The target is a DUF4411 family protein from Actinomycetes.

Target sequence: MYLLDANVFMEASRLYYSFELAPGFWRWLADPSMLGRVASIPAVRDEITAGKGDLVSWARTLPSSFWLPDSAGVATALVELANWATAPERAYRQEAIDLFLGSADYQLIAHAMASGATVVTREQRAPGAKRVIKIPDACDSHGLASTDPFTTFRALGLRLT

Starting minibinder: MAKEIEIKRNNGVSVFSLSGGYVLIIKRLEDGRYYLILFPIEEVDDEDLEELAKEIEKELKEIIKEEGIKPKRPKVVSNNKKLLKLIKKRLKR

Backbone model:
């Protein structure tokens, strides 16, 4: 199972697969055959539906099961991630910690920890960085897989015909 | 009243059950700052948010006092932005 970060939806709609030029991408992603293979989380849903436009309208058509439910297991993972992000050996700056803990990314990684899913992101590893906490670095520290959206779409058989 | 959920104590972390199926995670830092992480494990209807924010604020204030957390503005984090905004407004009072 693949968990999509918020930027995957927003960059797809803005840059790669606009609703006007590539409506087939959005129909493909929303197809019932994708359920159980591709998902996201309530925090990402809330982020992408806070605005206006085609992405919001499209996201509202998805069944509730596309958005993995919160759980006690996710809450346990949130505790573990908070301890990791604030640990002295990580040496992250306070502003990086604040941004991470306030983000949908924090919750997405916690959901992946609870389910064993692969996190889908375009973020690149920056293991020595102290001013930012990157999704792949957090995934690596917790034994989670992360991959890019185009590798994911190819693995899921995307065809725009 | 909020109930502390049994999670093994770890580096200044406390976990509490709150109204509306919310969980509060308190992470205290060495310099006396703290994070209050509000995370729901049940769905919450938007129409209930005002009353829920009132109940959660009351529970937060009690826990903050019991835990001996200094009266600096807490860093509050939640996946529900509407609830977060309501709670932050109420905590300023």
């Amino acid at each position: 199972m693949y968990l999509l970060d918020a930027n995957v939806f927003m960059e797809a709609s803005r840059l790669y697969y606009s609703f006007e030029l590539a409506p087939g991408f959005w129909r493909w992603l929303a197809d019932p055959s994708m359920l159980g293979r591709v998902a996201s989380i309530p925090a990402v849903r809330d982020e992408i539906t806070a605005g206006k436009g085609d992405l919001v309208s499209w996201a509202r058509t998805l069944p509730s099961s596309f958005w993995l439910p919160d759980s006690a297991g996710v809450a346990t993972a949130l505790v573990e991630l908070a301890n990791w992000a604030t640990a002295p050996e990580r040496a992250y700056r306070q502003e990086a910690i604040d941004l991470f803990l306030g983000s949908a990314d924090y919750q997405l990684i916690a959901h992946a920890m609870a389910s064993g899913a692969t996190v889908v992101t375009r973020e690149q590893r920056a293991p020595g960085a102290k001013r930012v906490i990157k999704i792949p670095d957090a995934c690596d520290s917790h034994g989670l897989a992360s991959t890019d959206p185009f590798t994911t779409f190819r693995a899921l058989g995307l065809r725009l015909t | 009243m909020a109930k502390e959920i049994e999670i093994k104590r770890n580096n200044g972390v406390s976990v509490f059950s709150l109204s509306g199926g919310y969980v509060l995670i308190i992470k205290r830092l060495e310099d006396g700052r703290y994070y209050l992480i509000l995370f729901p494990i049940e769905e919450v209807d938007d129409e209930d948010l005002e009353e829920l924010a009132k109940e959660i604020e009351k529970e937060l204030k009690e826990i903050i006092k019991e835990e001996g957390i200094k009266p600096k503005r807490p860093k509050v984090v939640s996946n529900n932005k509407k609830l977060l905004k309501l709670i932050k407004k109420r905590l300023k009072r």

None of these binders has been made or tested, so every structure and binding effect is a prediction.

## Mutant 1

Q: The binder's F39, on strand 3, rests against target helix residues A75 and L78. What does F39M do?

A: It brings a predicted loss, and the model cannot place the binder with confidence. Flexible methionine may fill this spot less well than the ring.

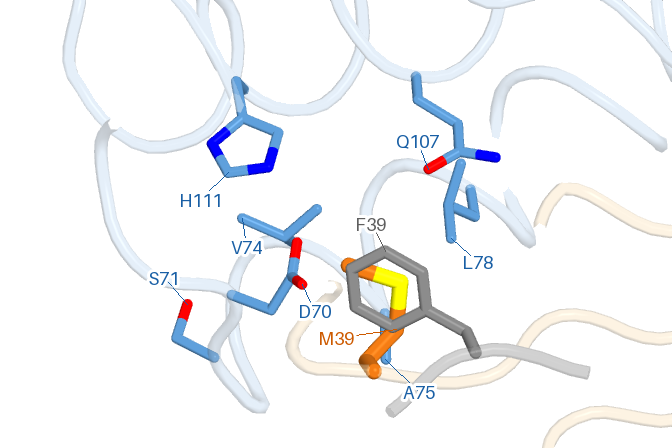
F39M overlaid on the starting pose near target A75 and L78, with the old side chain gray, the new one orange and target residues blue. In every panel, a dashed line is a polar contact in that particular model; the text follows the consensus of the predictions, so the two can differ.

## Mutant 2

Q: On the binder, I37 grazes target A82 and Y106, P40 grazes target D70, and K75 forms a salt bridge with target D98. How do I37Y, P40F and K75I fare together?

A: The mutant is less likely to bind, by the model, and has no reliable pose. Isoleucine cannot keep the salt bridge, though either new ring could also be responsible.

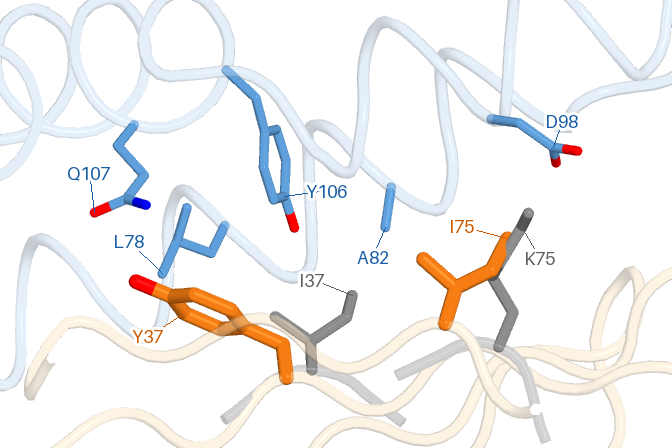
I37Y and K75I near target A82, D98 and Y106.

## Mutant 3

Q: The binder's K27 hydrogen-bonds to target N83, while its Y35 hydrogen-bonds to target Q94 and D98 and lies against I97 and L101. What if K27V and Y35T accompany I37Y, at the light contact with target A82?

A: The result is a predicted loss, with uncertain docking. Valine cannot make lysine's hydrogen bond, and threonine lacks tyrosine's reach, but no mutation is tested separately.

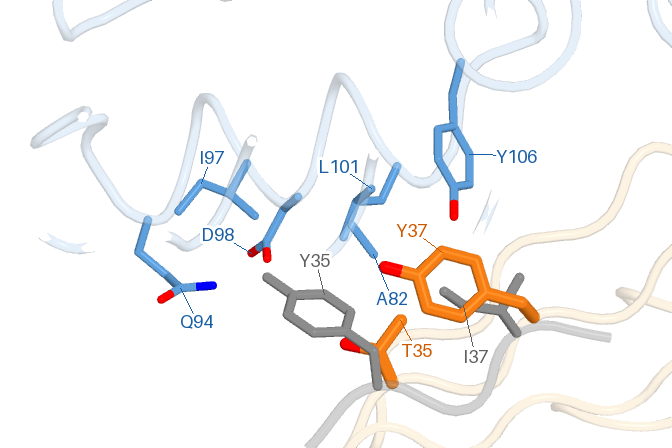
Y35T and I37Y overlaid on the starting pose near target A82, D98 and L101.

## Mutant 4

Q: I37L and F39N alter binder side chains facing target A82 and L78, respectively. How does the pair do?

A: No dependable complex emerges, a predicted loss. Asparagine may be too short to replace the ring's contacts, although leucine's different branching could also matter.

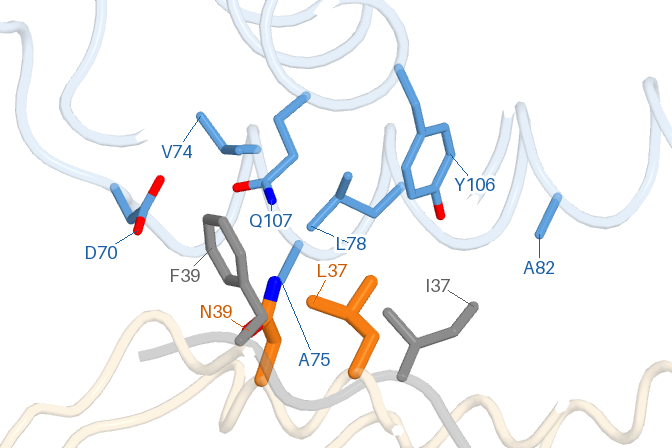
F39N and I37L near target A75, L78 and A82.

## Mutant 5

Q: The binder's K27 and L29 both lean on target T86, and its Y35 contacts target I97, D98 and L101. What comes of K27F, L29R and Y35R?

A: Binding is less likely, by the model, and the pose is unresolved. Two arginines replace residues with nonpolar contacts, which may hurt, and phenylalanine cannot hydrogen-bond to target N83.

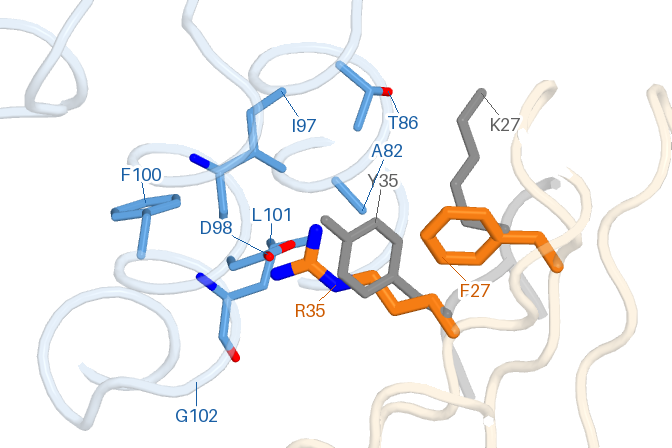
Y35R and K27F overlaid on the starting pose near target T86, D98 and L101.

## Mutant 6

Q: K27R changes the binder's hydrogen-bond donor to target N83, and I41R changes a loop residue that skims target D70 and S71. What follows?

A: A predicted loss follows, without a trustworthy pose. Keeping the positive charge at 27 and adding one near an aspartate is not enough, and either arginine might fit poorly.

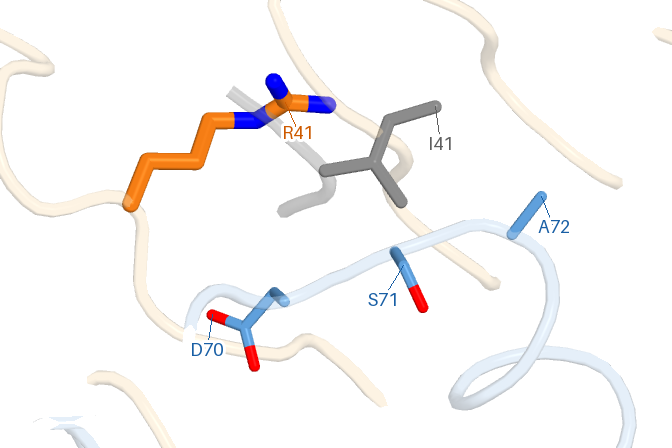
I41R overlaid on the starting pose near target D70 and S71.

## Mutant 7

Q: The binder's R33 hydrogen-bonds to target Q94, and its I41 sits lightly by target D70. What is the effect of R33H with I41T?

A: This mutant is less likely to bind, by the model, which finds no convincing placement. Histidine may fall short of target Q94, or threonine may offer too little nonpolar surface.

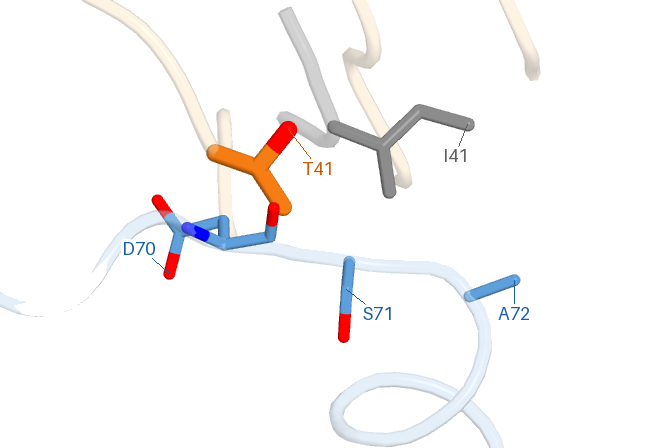
I41T overlaid on the starting pose near target D70 and S71.

## Mutant 8

Q: The binder's E67, on helix 1, has no lasting target contact, while its K75, on strand 4, pairs with target D98. How do E67L and K75R fare?

A: They give a predicted gain and become part of the incumbent, the best design so far. R75 keeps the salt bridge and also lies against target Q94, which loses its hydrogen bond from binder R33. Arginine's broader tip may help, but L67, still off the interface, could contribute indirectly.

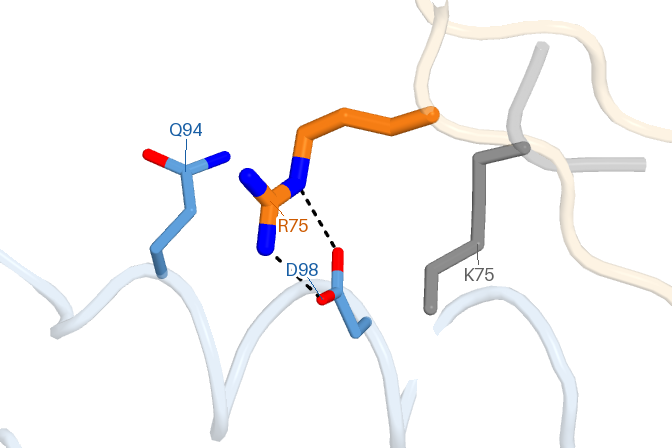
K75R near target Q94 and D98.

## Mutant 9

Q: From helix 2, the binder's K81 hydrogen-bonds to the backbone of target G102. What happens with K81Y?

A: The predicted loss is large, and the docking becomes uncertain. A slender lysine can probably reach that backbone where a stiff ring cannot.

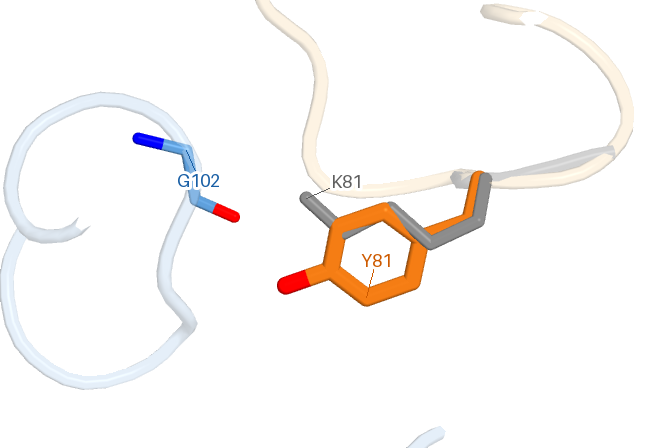
K81Y overlaid on the incumbent's pose near target G102.

## Mutant 10

Q: The binder's V23, on strand 2, makes no regular contact with the target. What does V23L change?

A: The mutant is more likely to bind, by the model, and takes over as incumbent. The longer leucine just reaches target D70, a contact too faint to explain much.

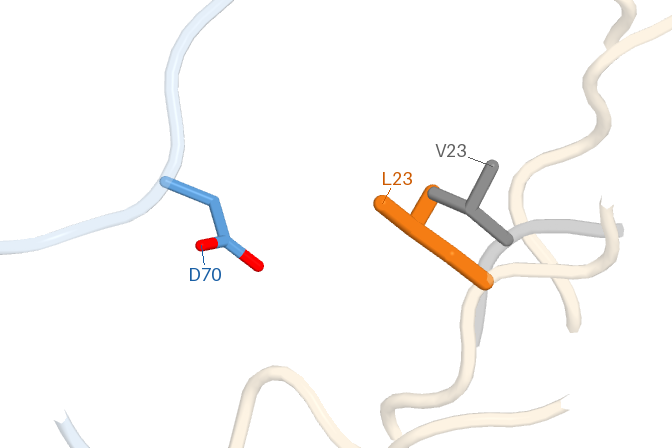
V23L near target D70.

## Mutant 11

Q: The binder's L29, also on strand 2, rests on target T86. How does L29N do?

A: It is far less likely to bind, by the model, with no settled pose. Asparagine is similar in size but polar, suggesting that this spot needs nonpolar surface against the threonine.

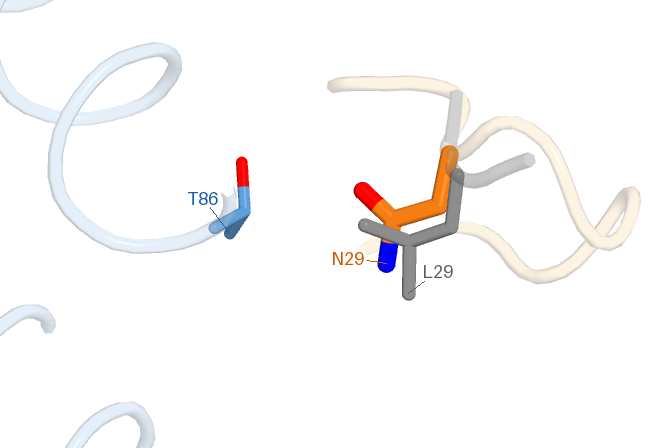
L29N overlaid on the incumbent's pose near target T86.

## Mutant 12

Q: K8E reverses the charge of a binder loop residue with no persistent target contact. What is the outcome?

A: It is a predicted gain, and the mutation stays. E8 remains off the interface, but its neighbor I7 now meets target T76, so a shift in the loop may be responsible.

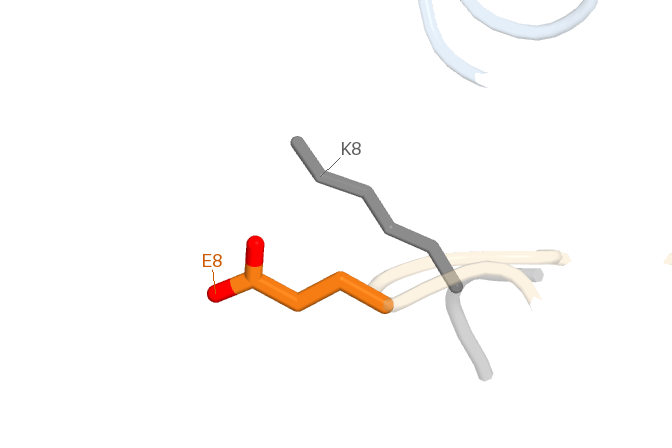
K8E, with no target residue close enough to draw.

## Mutant 13

Q: In the binder, R9 brushes target V79, L36 has no stable target contact, and P40 brushes target D46. What do R9K, L36F and P40K do together?

A: Binding becomes more likely, by the model, and all three are kept. K40 makes a backbone hydrogen bond to target Q107, and binder E43 gains a salt bridge with target R45. K9 only grazes target E80 and N83, and F36 stays off the interface. Replacing proline frees a backbone NH, a plausible but unisolated cause.

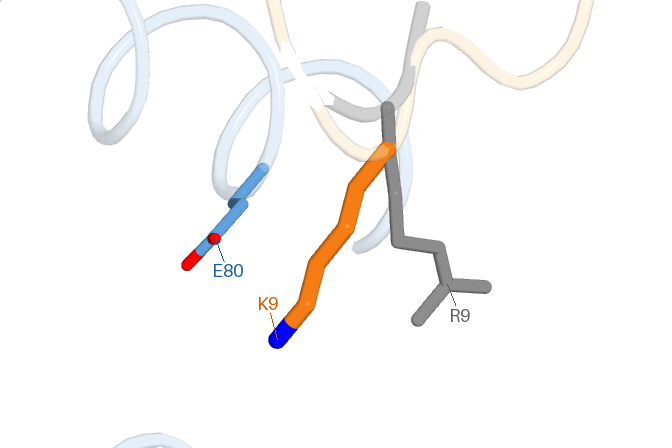
R9K near target E80.

## Mutant 14

Q: The backbone of binder K40 hydrogen-bonds to target Q107, as does binder N79, which also touches target S103. How do K40N and N79Y fare?

A: The pair yields a predicted loss. Y79 lies against target A43 and S103, but both hydrogen bonds to Q107 disappear, which may outweigh the new packing.

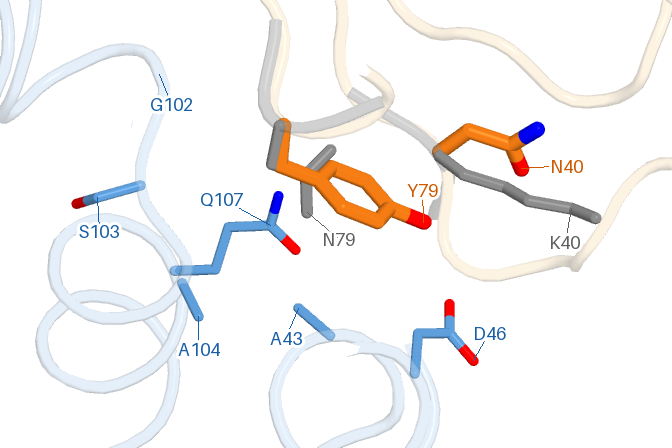
N79Y and K40N near target A43, S103 and Q107.

## Mutant 15

Q: The binder's loop residue E30 sits against target P88. What does shortening it with E30D do?

A: Predicted binding is essentially unchanged, so the incumbent stays. D30 only brushes the proline, suggesting that this contact contributes little.

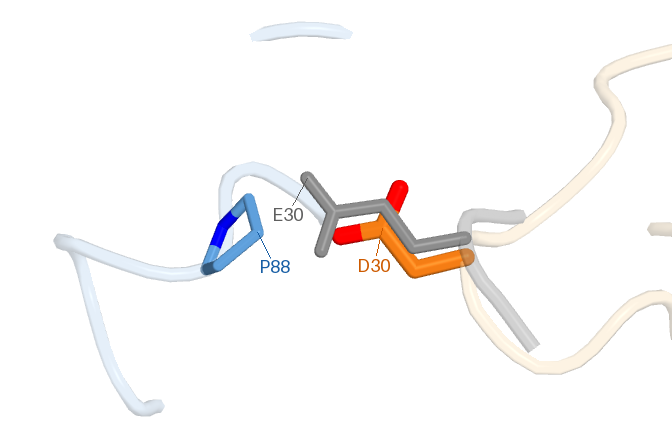
E30D near target P88.

## Mutant 16

Q: The binder's K27 hydrogen-bonds to target N83, and its R75 pairs with target D98. What results from K27I and R75I?

A: A large predicted loss results. I27 nestles against target A82 and T86, while I75 hardly reaches D98. The hydrogen bond and salt bridge are both gone, and nonpolar contact apparently cannot compensate, though their separate costs are unknown.

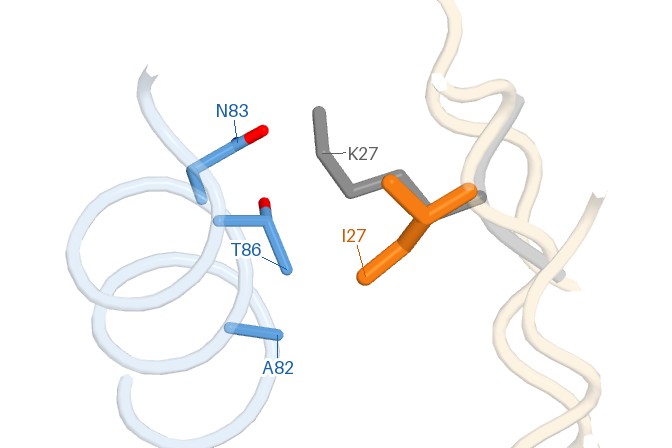
K27I near target A82, N83 and T86.

## Mutant 17

Q: The binder's F39 now lies against target L78, Y106 and Q107, while its I63, on helix 1, has no steady target contact. What about F39Q with I63V?

A: The model gives a predicted gain, and both mutations are carried forward. Q39 hydrogen-bonds to target Q107 and the backbone of L101 and S103, while still touching Y106. V63 remains off the interface, and binder N79 loses its bond to Q107.

Glutamine may combine the polar tip that methionine lacks with the reach that asparagine lacks. However, those were tried in an earlier background, and I63V may share the credit.

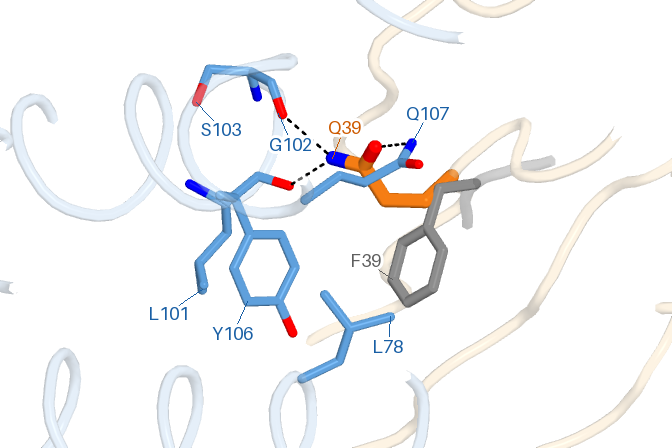
F39Q near target L101, S103, Y106 and Q107.

## Mutant 18

Q: The binder's N79 now only skims target A43, Q107 and the G102 to A104 stretch. What does N79D do?

A: The mutant is about as likely to bind, by the model, and is not kept. D79 hydrogen-bonds to target Q107, but binder Q39 loses its bond to the target's S103 backbone, so the changes may cancel.

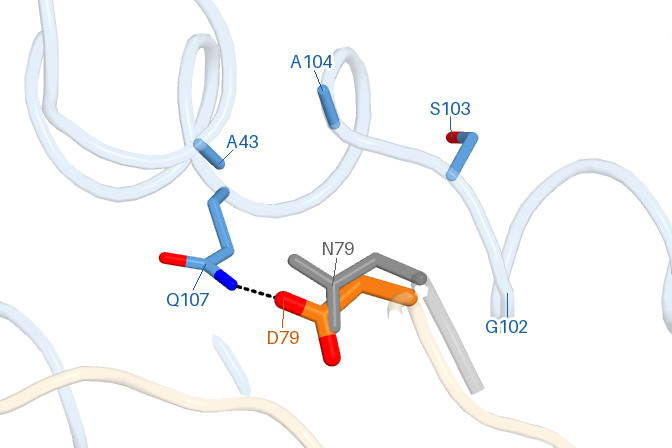
N79D near target A43, S103 and Q107.

## What this target wants

The overall best is mutant 17, a large predicted gain over the start, with a confidently modelled interface. It carries K8E, R9K, V23L, L36F, F39Q, P40K, I63V, E67L and K75R.

Its sequence: MAKEIEIEKNNGVSVFSLSGGYLLIIKRLEDGRYYFILQKIEEVDDEDLEELAKEIEKELKEVIKELGIKPKRPRVVSNNKKLLKLIKKRLKR

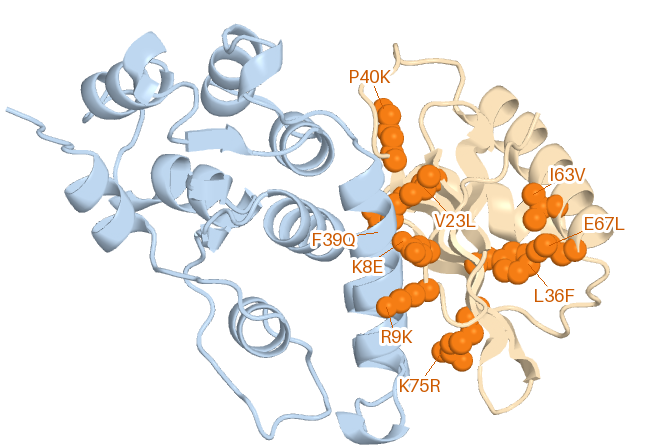
The final complex, with the target pale blue, the binder pale orange and changed side chains as orange spheres.

The predictions favor nonpolar binder side chains along the target's helical face: I7, V13 and I25 around target A75 to V79, L29 on target T86, and I37 and V77 on target L101. Binder Y35 adds both packing and hydrogen bonds around target Q94 to L101.

They also favor long polar side chains beside that packing: lysine at binder position 27 for target N83, arginine at 75 for target D98, and lysine at 81 for the target's G102 backbone. Glutamine at 39 and the backbone at 40 engage target Q107, while K40 and E43 pair with target D46 and R45. Much of this rests on modelled contacts and combined mutations.

The clearest things to avoid, by the model, are asparagine at binder position 29 and tyrosine at 81, each a large predicted loss alone. Methionine at 39 also loses in the starting design, and every mutant that replaces K27 or Y35, or puts isoleucine at 75, is predicted to be less likely to bind.